Fitting a nanobody to a bacterial endonuclease

This site asks a binder to serve two kinds of chemistry at once. Aromatic and aliphatic side chains, which gain from being covered, lie beside carboxylates and backbone groups, which need hydrogen-bond partners if they lose their water. Our target is a bacterial endonuclease, possibly just one domain of it, and our binder is a nanobody. Every structure here is a model, and every gain, loss or draw is a computational estimate rather than a measurement.

The target: MKQPCVYIMSNRRDGALYVGVTSNLVQRVWQHRSGEASGFTRRYGLHRLVWFESCEEMTSAIEREKQLKAGPRRRKVALIEQTNPEWRDLFDDIVG

The starting nanobody: QVQLQESGGGLVQPGGSLRLSCAASGRTGGLNTAGWFRQAPGKGREFVASILWVGGRTDYTDSVKGRFTISRDNAKNTMYLQMNNLKPEDTATYYCARSRSLSLTRSPSDYDHWGQGTQVTVSS

Computed backbone of the complex, before any changes:
Amino acid sequence: MKQPCVYIMSNRRDGALYVGVTSNLVQRVWQHRSGEASGFTRRYGLHRLVWFESCEEMTSAIEREKQLKAGPRRRKVALIEQTNPEWRDLFDDIVG
Amino acid sequence: QVQLQESGGGLVQPGGSLRLSCAASGRTGGLNTAGWFRQAPGKGREFVASILWVGGRTDYTDSVKGRFTISRDNAKNTMYLQMNNLKPEDTATYYCARSRSLSLTRSPSDYDHWGQGTQVTVSS
């Protein structure tokens, strides 16, 4: 079953940020962690899932992704720190 | 903004089954964790089960493992609790709840939105 969401990858606390959108977060983060998803995340080692947000529909997720990409880094950092202040890798939390 | 409504409660004999539903209306984006709690008369709210909306990871209190199954249907914006092999000890008001937490949590204080509850009574 597909679940639209927006997510943020990073490499460390207060590290570089990659914003993405997907309908299958577990598979997509696994691809990032294995280096198969994006040249940017592979080049900078952005293998830590630090934030995500479920969305009702893919169109909502895409719009949310655009908002985050257009906004300042500080807004993304605030979102992360509201729910994940230690910038933990959340991947183990989303896999069964 | 977000309203949660439980349904599916009722009176059932020991060993019976019930399926609870929790339908959400309003804006549910960002409500990443969902859970079921229950409260018997004279007791506090007890964690029953939780599910992460993305990925589907689940958690259960020990007394319901193997008997209860939490699930969700994103298209219907609805969470379910399938309760099998019900026991008198399961008698309670069942509440659904949603949270912005990015991980599963058993703490009622971590949940931001609550339904009004549905009664489950297990009696011979």
């Amino acid at each position: 079953m597909k679940q639209p969401c927006v997510y943020i990858m990073s490499n460390r606390r207060d590290g570089a940020l990659y914003v993405g959108v997907t309908s299958n977060l577990v598979q997509r983060v696994w691809q990032h962690r294995s280096g198969e998803a994006s040249g940017f995340t592979r080049r900078y080692g952005l293998h830590r899932l630090v934030w995500f947000e479920s969305c009702e529909e893919m169109t909502s997720a895409i719009e949310r992704e655009k908002q985050l990409k257009a906004g300042p880094r500080r807004r993304k950092v605030a979102l992360i720190e509201q729910t994940n202040p230690e910038w933990r890798d959340l991947f183990d939390d989303i896999v069964g | 903004q977000v309203q949660l409504q439980e349904s599916g409660g009722g009176l059932v004999q020991p060993g019976g089954s019930l399926r609870l539903s929790c339908a959400a209306s309003g804006r549910t984006g960002g409500l990443n964790t969902a859970g079921w709690f229950r409260q018997a008369p004279g007791k506090g709210r007890e964690f029953v089960a939780s599910i992460l909306w993305v990925g589907g990871r689940t958690d259960y209190t020990d007394s319901v493992k193997g008997r209860f199954t939490i699930s969700r249907d994103n298209a219907k914006n609805t969470m379910y609790l399938q309760m099998n092999n019900l026991k008198p000890e399961d008698t309670a008001t069942y509440y659904c709840a949603r949270s912005r937490s990015l991980s599963l949590t058993r703490s009622p204080s971590d949940y931001d939105h609550w339904g009004q509850g549905t009664q489950v009574t297990v009696s011979s």

We number each chain sequentially, without an antibody numbering scheme. At the outset, the binder's CDR1 hydrogen-bonds to target S54 and E56, CDR2 reaches target L25, F52 and I94, and L102 of CDR3 rests against target W51, F52, T83 and L90. Swaps always name binder residues, and each step is compared with the running best.

Step 1. We begin with I51->F, at a CDR2 position with no lasting target contact. The swap is computed to be favorable and carries forward. F51 makes no lasting contact either, although framework N74 gains a hydrogen bond to target Q3. Any benefit is presumably indirect, perhaps through how the loop is supported.

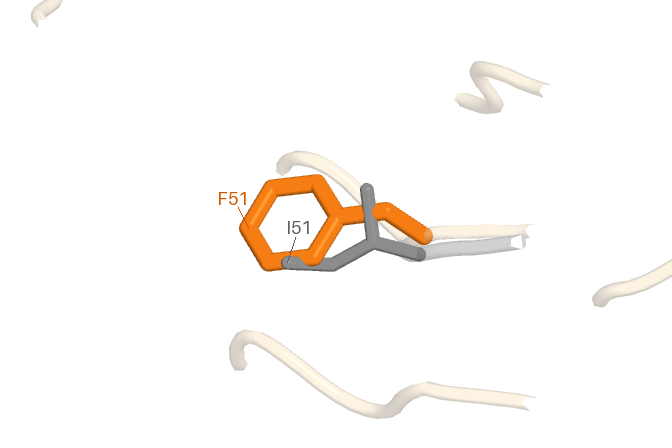
I51->F, with no target residue near enough to draw; close-ups show old side chains in gray, new ones in orange and target residues in blue. Each close-up shows one of several predicted models, with close polar atoms joined by dashes; only those that persist from model to model count as bonds in the text.

Step 2. G30->K replaces a CDR1 glycine whose backbone hydrogen-bonds to the backbone of target S54. It comes out far behind in the prediction. No reliable binding pose emerges; such close backbone pairing may leave no room for a side chain.

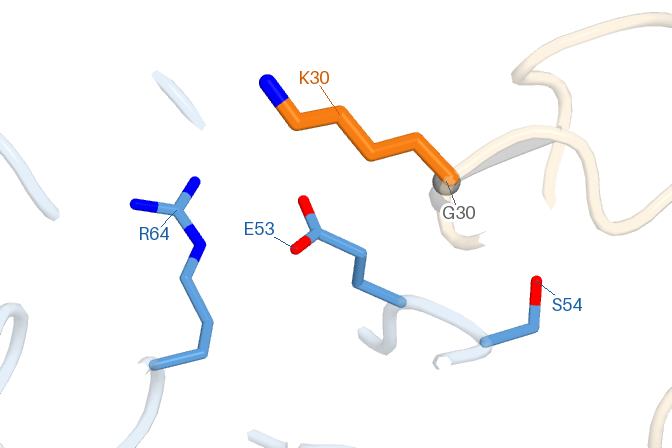
G30->K, overlaid on the earlier pose, with target E53, S54 and R64.

Step 3. Next door, G29 only grazes target S54, C55 and E56, and we try G29->H. The prediction is essentially unchanged, so glycine stays. The histidine hydrogen-bonds to target E53 and lies against C55 and R64, but desolvating these polar groups may cost what the contacts earn.

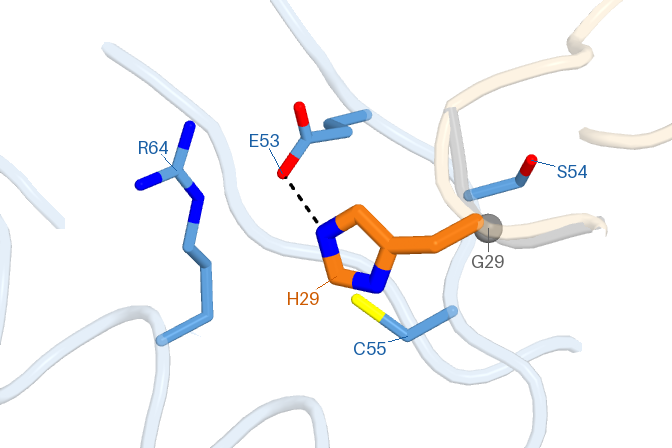
G29->H beside target E53, S54, C55 and R64.

Step 4. R57->L removes a CDR2 arginine that hydrogen-bonds to the backbone of target D92 and touches V95 and G96. This variant is predicted to bind far more weakly, and the model cannot place it convincingly. Leucine lacks the charge and hydrogen-bond donors that probably suit the target's acidic C-terminal stretch.

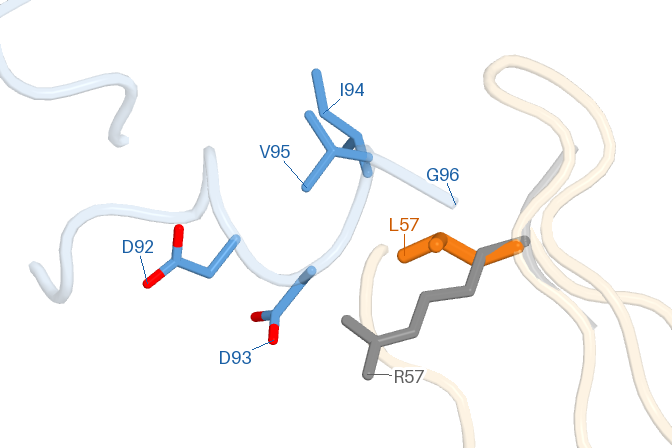
R57->L, overlaid on the earlier pose, with target D92 through G96.

Step 5. In CDR2, W53 leans on target Q3 and hydrogen-bonds to it; the swap is W53->L. Leucine comes out ahead in the prediction and joins the running best. It merely brushes target Q3 and S54. Binder R57 gains a hydrogen bond to the target's D93 backbone, while binder L52, V54 and N74 lose contacts. Perhaps the loop settles differently without the indole, but the contacts give no clear explanation.

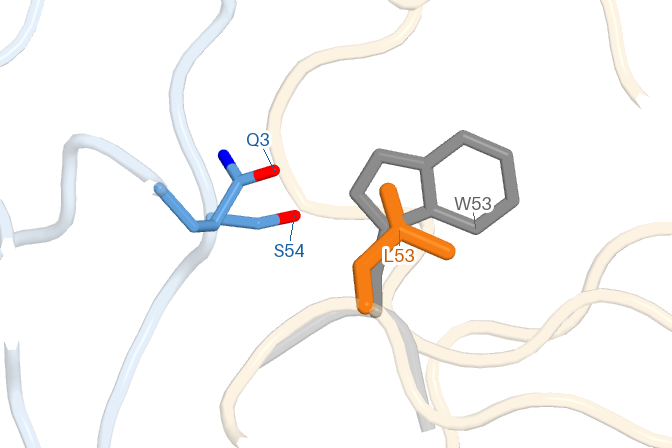
W53->L near target Q3 and S54.

Step 6. L31->N changes a CDR1 leucine that scarcely reaches target S54. The swap is computed to be unfavorable. Asparagine makes the same faint contact, so the cause may lie within the binder's own loop.

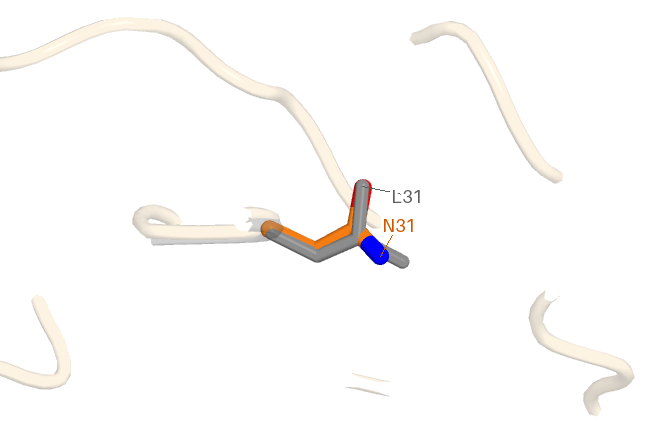
L31->N, with no target residue near enough to draw.

Step 7. L31->F puts a ring in place of that same lightly touching leucine. The variant falls behind in the prediction. F31 still only grazes target S54, though binder F51 now meets target M1. With both an amide and a ring disfavored, leucine's shape may be what supports CDR1.

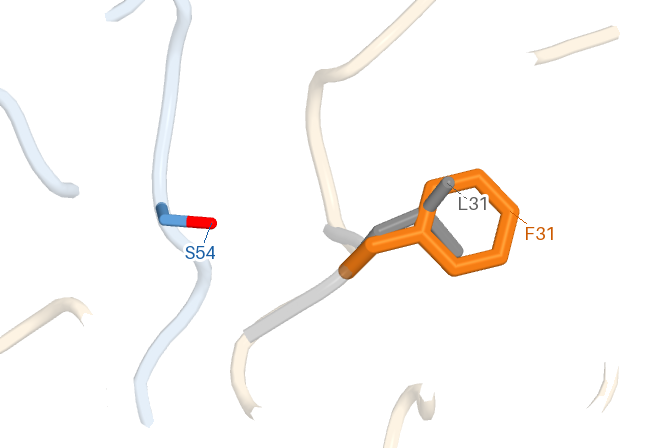
L31->F near target S54.

Step 8. Back in CDR2, L53 brushes target Q3 and S54, and we make L53->F. The computed result is a draw, and leucine stays. Phenylalanine sits more fully against target Q3, suggesting that either nonpolar side chain will do.

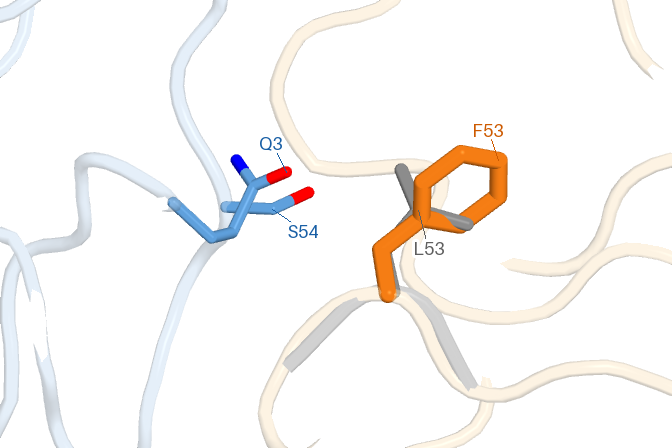
L53->F with target Q3 and S54.

Step 9. L53->H tests another ring where leucine skims target Q3 and S54. Binding is predicted to be weaker. Histidine hardly touches target Q3, and binder T28 loses its packing against target E56. Both histidine and tryptophan trail leucine, so a polar ring nitrogen may be unhelpful here.

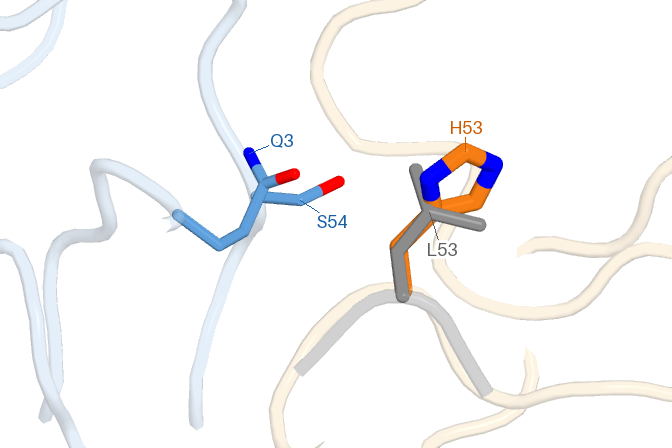
L53->H with target Q3 and S54.

Step 10. G30->L returns to the glycine paired with the backbone of target S54. The swap is computed to be strongly unfavorable. Leucine contacts target W51 and E53, and binder S103 gains a hydrogen bond to target D93. But the S54 pairing passes to binder G29, and binder T28 loses its hold on target E56. The loop seems to slip by one residue to accommodate the side chain.

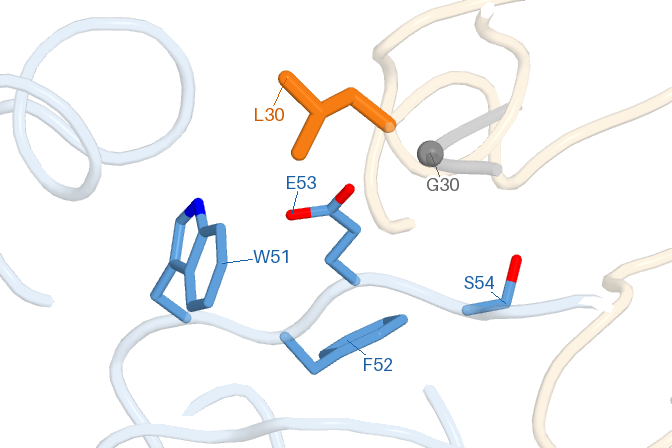
G30->L against target W51, F52, E53 and S54.

Step 11. V54->A trims a CDR2 valine resting on target L25 and F52. Predicted binding is about the same, so valine remains. Alanine keeps both contacts, and binder L53 now lies against target S54. A methyl group is apparently enough for this hydrophobic patch.

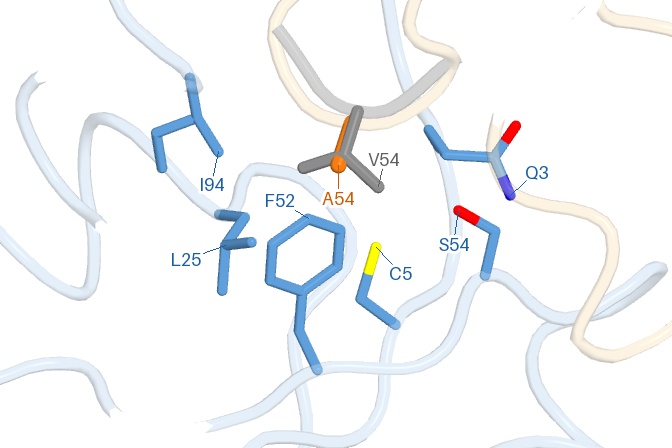
V54->A with target residues including C5, L25 and F52.

Step 12. G55->W enlarges a CDR2 glycine that just reaches target V26 and I94. It comes out behind in the prediction. The indole covers target V26, I94 and V95, but binder S103 loses contact with target D93. The bulk may disturb how the rest of the binder sits.

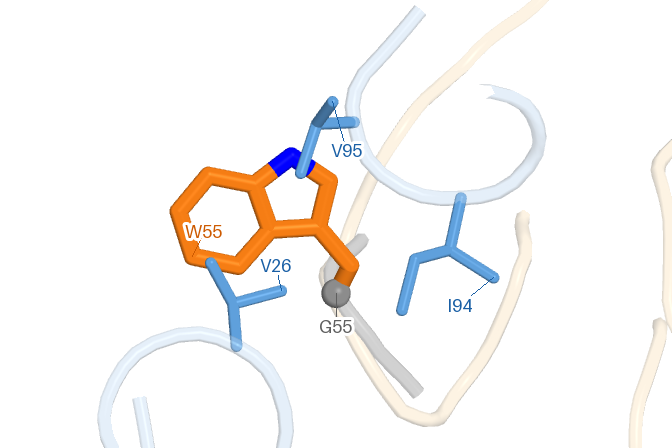
G55->W against target V26, I94 and V95.

Step 13. L52->S + L53->W changes two CDR2 leucines, the first resting on target I94, the second skimming Q3 and S54. The pair is predicted to bind much more weakly and yields no dependable pose. Tryptophan has already trailed leucine, and serine probably gives up hydrophobic packing, but we cannot divide the blame.

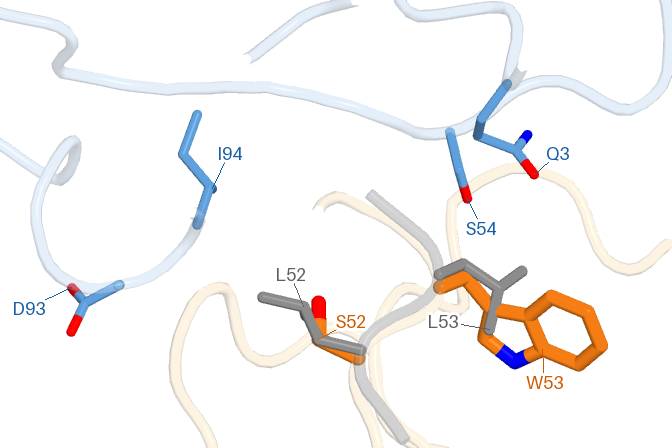
L52->S + L53->W with target Q3, S54, D93 and I94.

Step 14. G55->P again replaces the glycine grazing target V26 and I94. The computed effect is sharply unfavorable. Proline contacts both residues, and binder V54 gains contact with target Q3, so the likelier trouble is the backbone restriction that proline imposes on this turn.

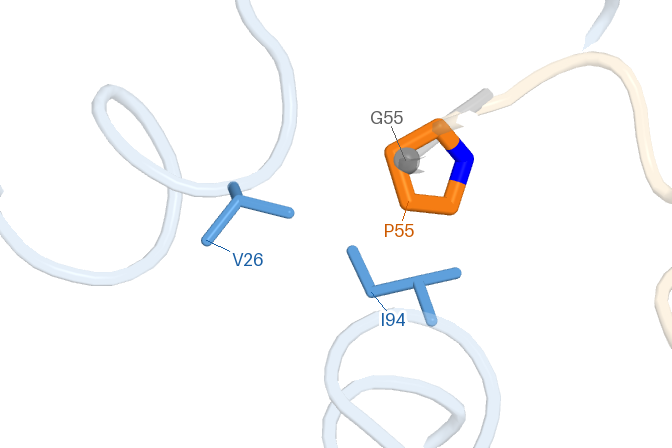
G55->P beside target V26 and I94.

Step 15. G55->R + G56->Y replaces that glycine, lightly touching target V26 and I94, and its neighbor, which brushes target M1. The variant lands far behind in the prediction. Arginine lies against target V26 and I94 and hydrogen-bonds to the I94 backbone, while tyrosine meets M1. Two large residues may strain the turn, though either could be responsible.

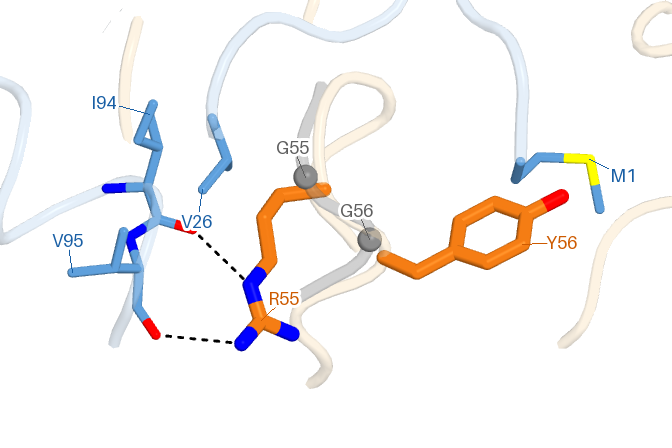
G55->R + G56->Y with target M1, V26, I94 and V95.

Step 16. G26->V + V54->Q alters a CDR1 glycine grazing target E56 and the valine on target L25 and F52. Predicted binding is far weaker, with no trustworthy pose. Glutamine may be too long and polar for that patch, or valine may distort CDR1; the pair does not separate these.

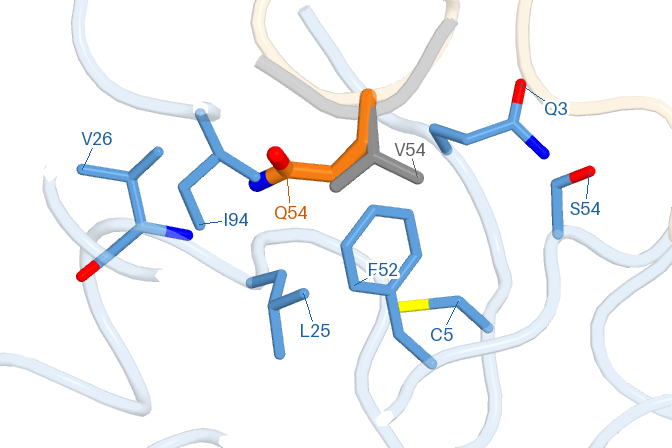
V54->Q, overlaid on the earlier pose, with target residues including C5, L25 and F52.

Step 17. G29->T + G55->S replaces two glycines with faint contacts, the first to target S54 and E56, the second to V26 and I94. The pair is predicted to bind more tightly and becomes the running best. Threonine touches target E53 and hydrogen-bonds to E56 through both backbone and side chain, although binder T28 loses packing there. Serine rests on target I94 and hydrogen-bonds to its backbone. Small hydroxyl groups plausibly add bonds without crowding, but neither swap can claim the credit alone.

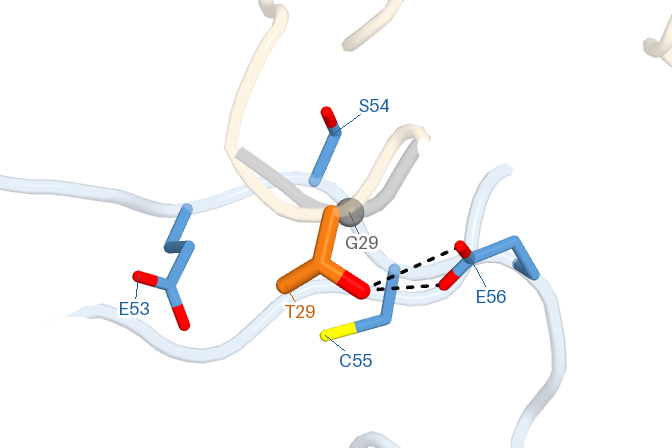
G29->T with target E53, S54, C55 and E56.

Step 18. L53->D + S55->Y replaces the leucine now resting on target Q3 and the serine bonded to the target's I94 backbone. The pair is computed to be very unfavorable, and no convincing pose is found. Charge at 53, bulk at 55, or both could be the cause.

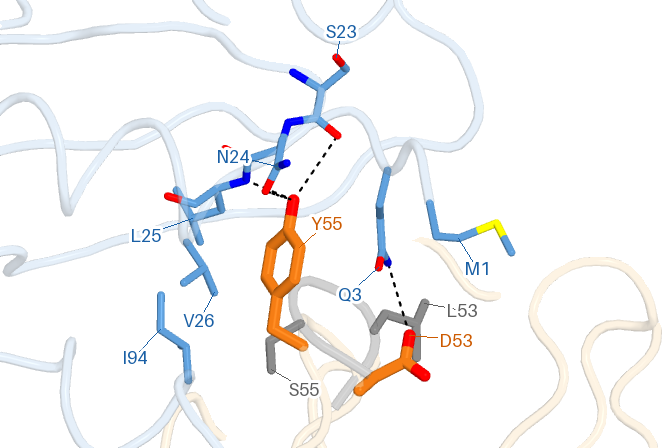
L53->D + S55->Y with target residues including Q3, L25, V26 and I94.

The best design overall comes from step 17 and carries G29->T + I51->F + W53->L + G55->S. It comes out far ahead of the start in the prediction, with a confidently modelled interface.

Its sequence: QVQLQESGGGLVQPGGSLRLSCAASGRTTGLNTAGWFRQAPGKGREFVASFLLVSGRTDYTDSVKGRFTISRDNAKNTMYLQMNNLKPEDTATYYCARSRSLSLTRSPSDYDHWGQGTQVTVSS

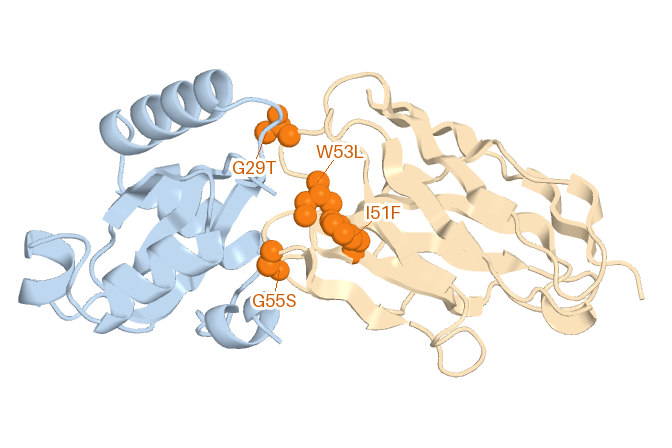
The final complex, with the target pale blue, the binder pale orange and side chains changed from the start as orange spheres.

So what does this target want? Along its strand and loop from F52 to E56, the predictions favor close hydrogen bonding: binder T28 and T29 to target E56, and binder G30 and N32 to target S54. Binder position 30 does best as glycine, and 31 as leucine.

On the target's hydrophobic surface, the favored design puts binder L52 on F52 and I94, a small nonpolar residue at 54 on L25 and F52, and the never-varied L102 on W51, F52, T83 and L90. Binder position 53, beside target Q3, takes leucine or phenylalanine, and 51 prefers phenylalanine to isoleucine. Toward the target's C-terminus, the predictions favor arginine at binder 57, near target D93, and a small residue at 55, with serine supported only in company with T29.

They disfavor side chains at binder 30, bulk or proline at 55, polar rings at 53 and leucine at 57. Extra contacts alone are a poor guide: several variants add them and still come out level or behind in the prediction.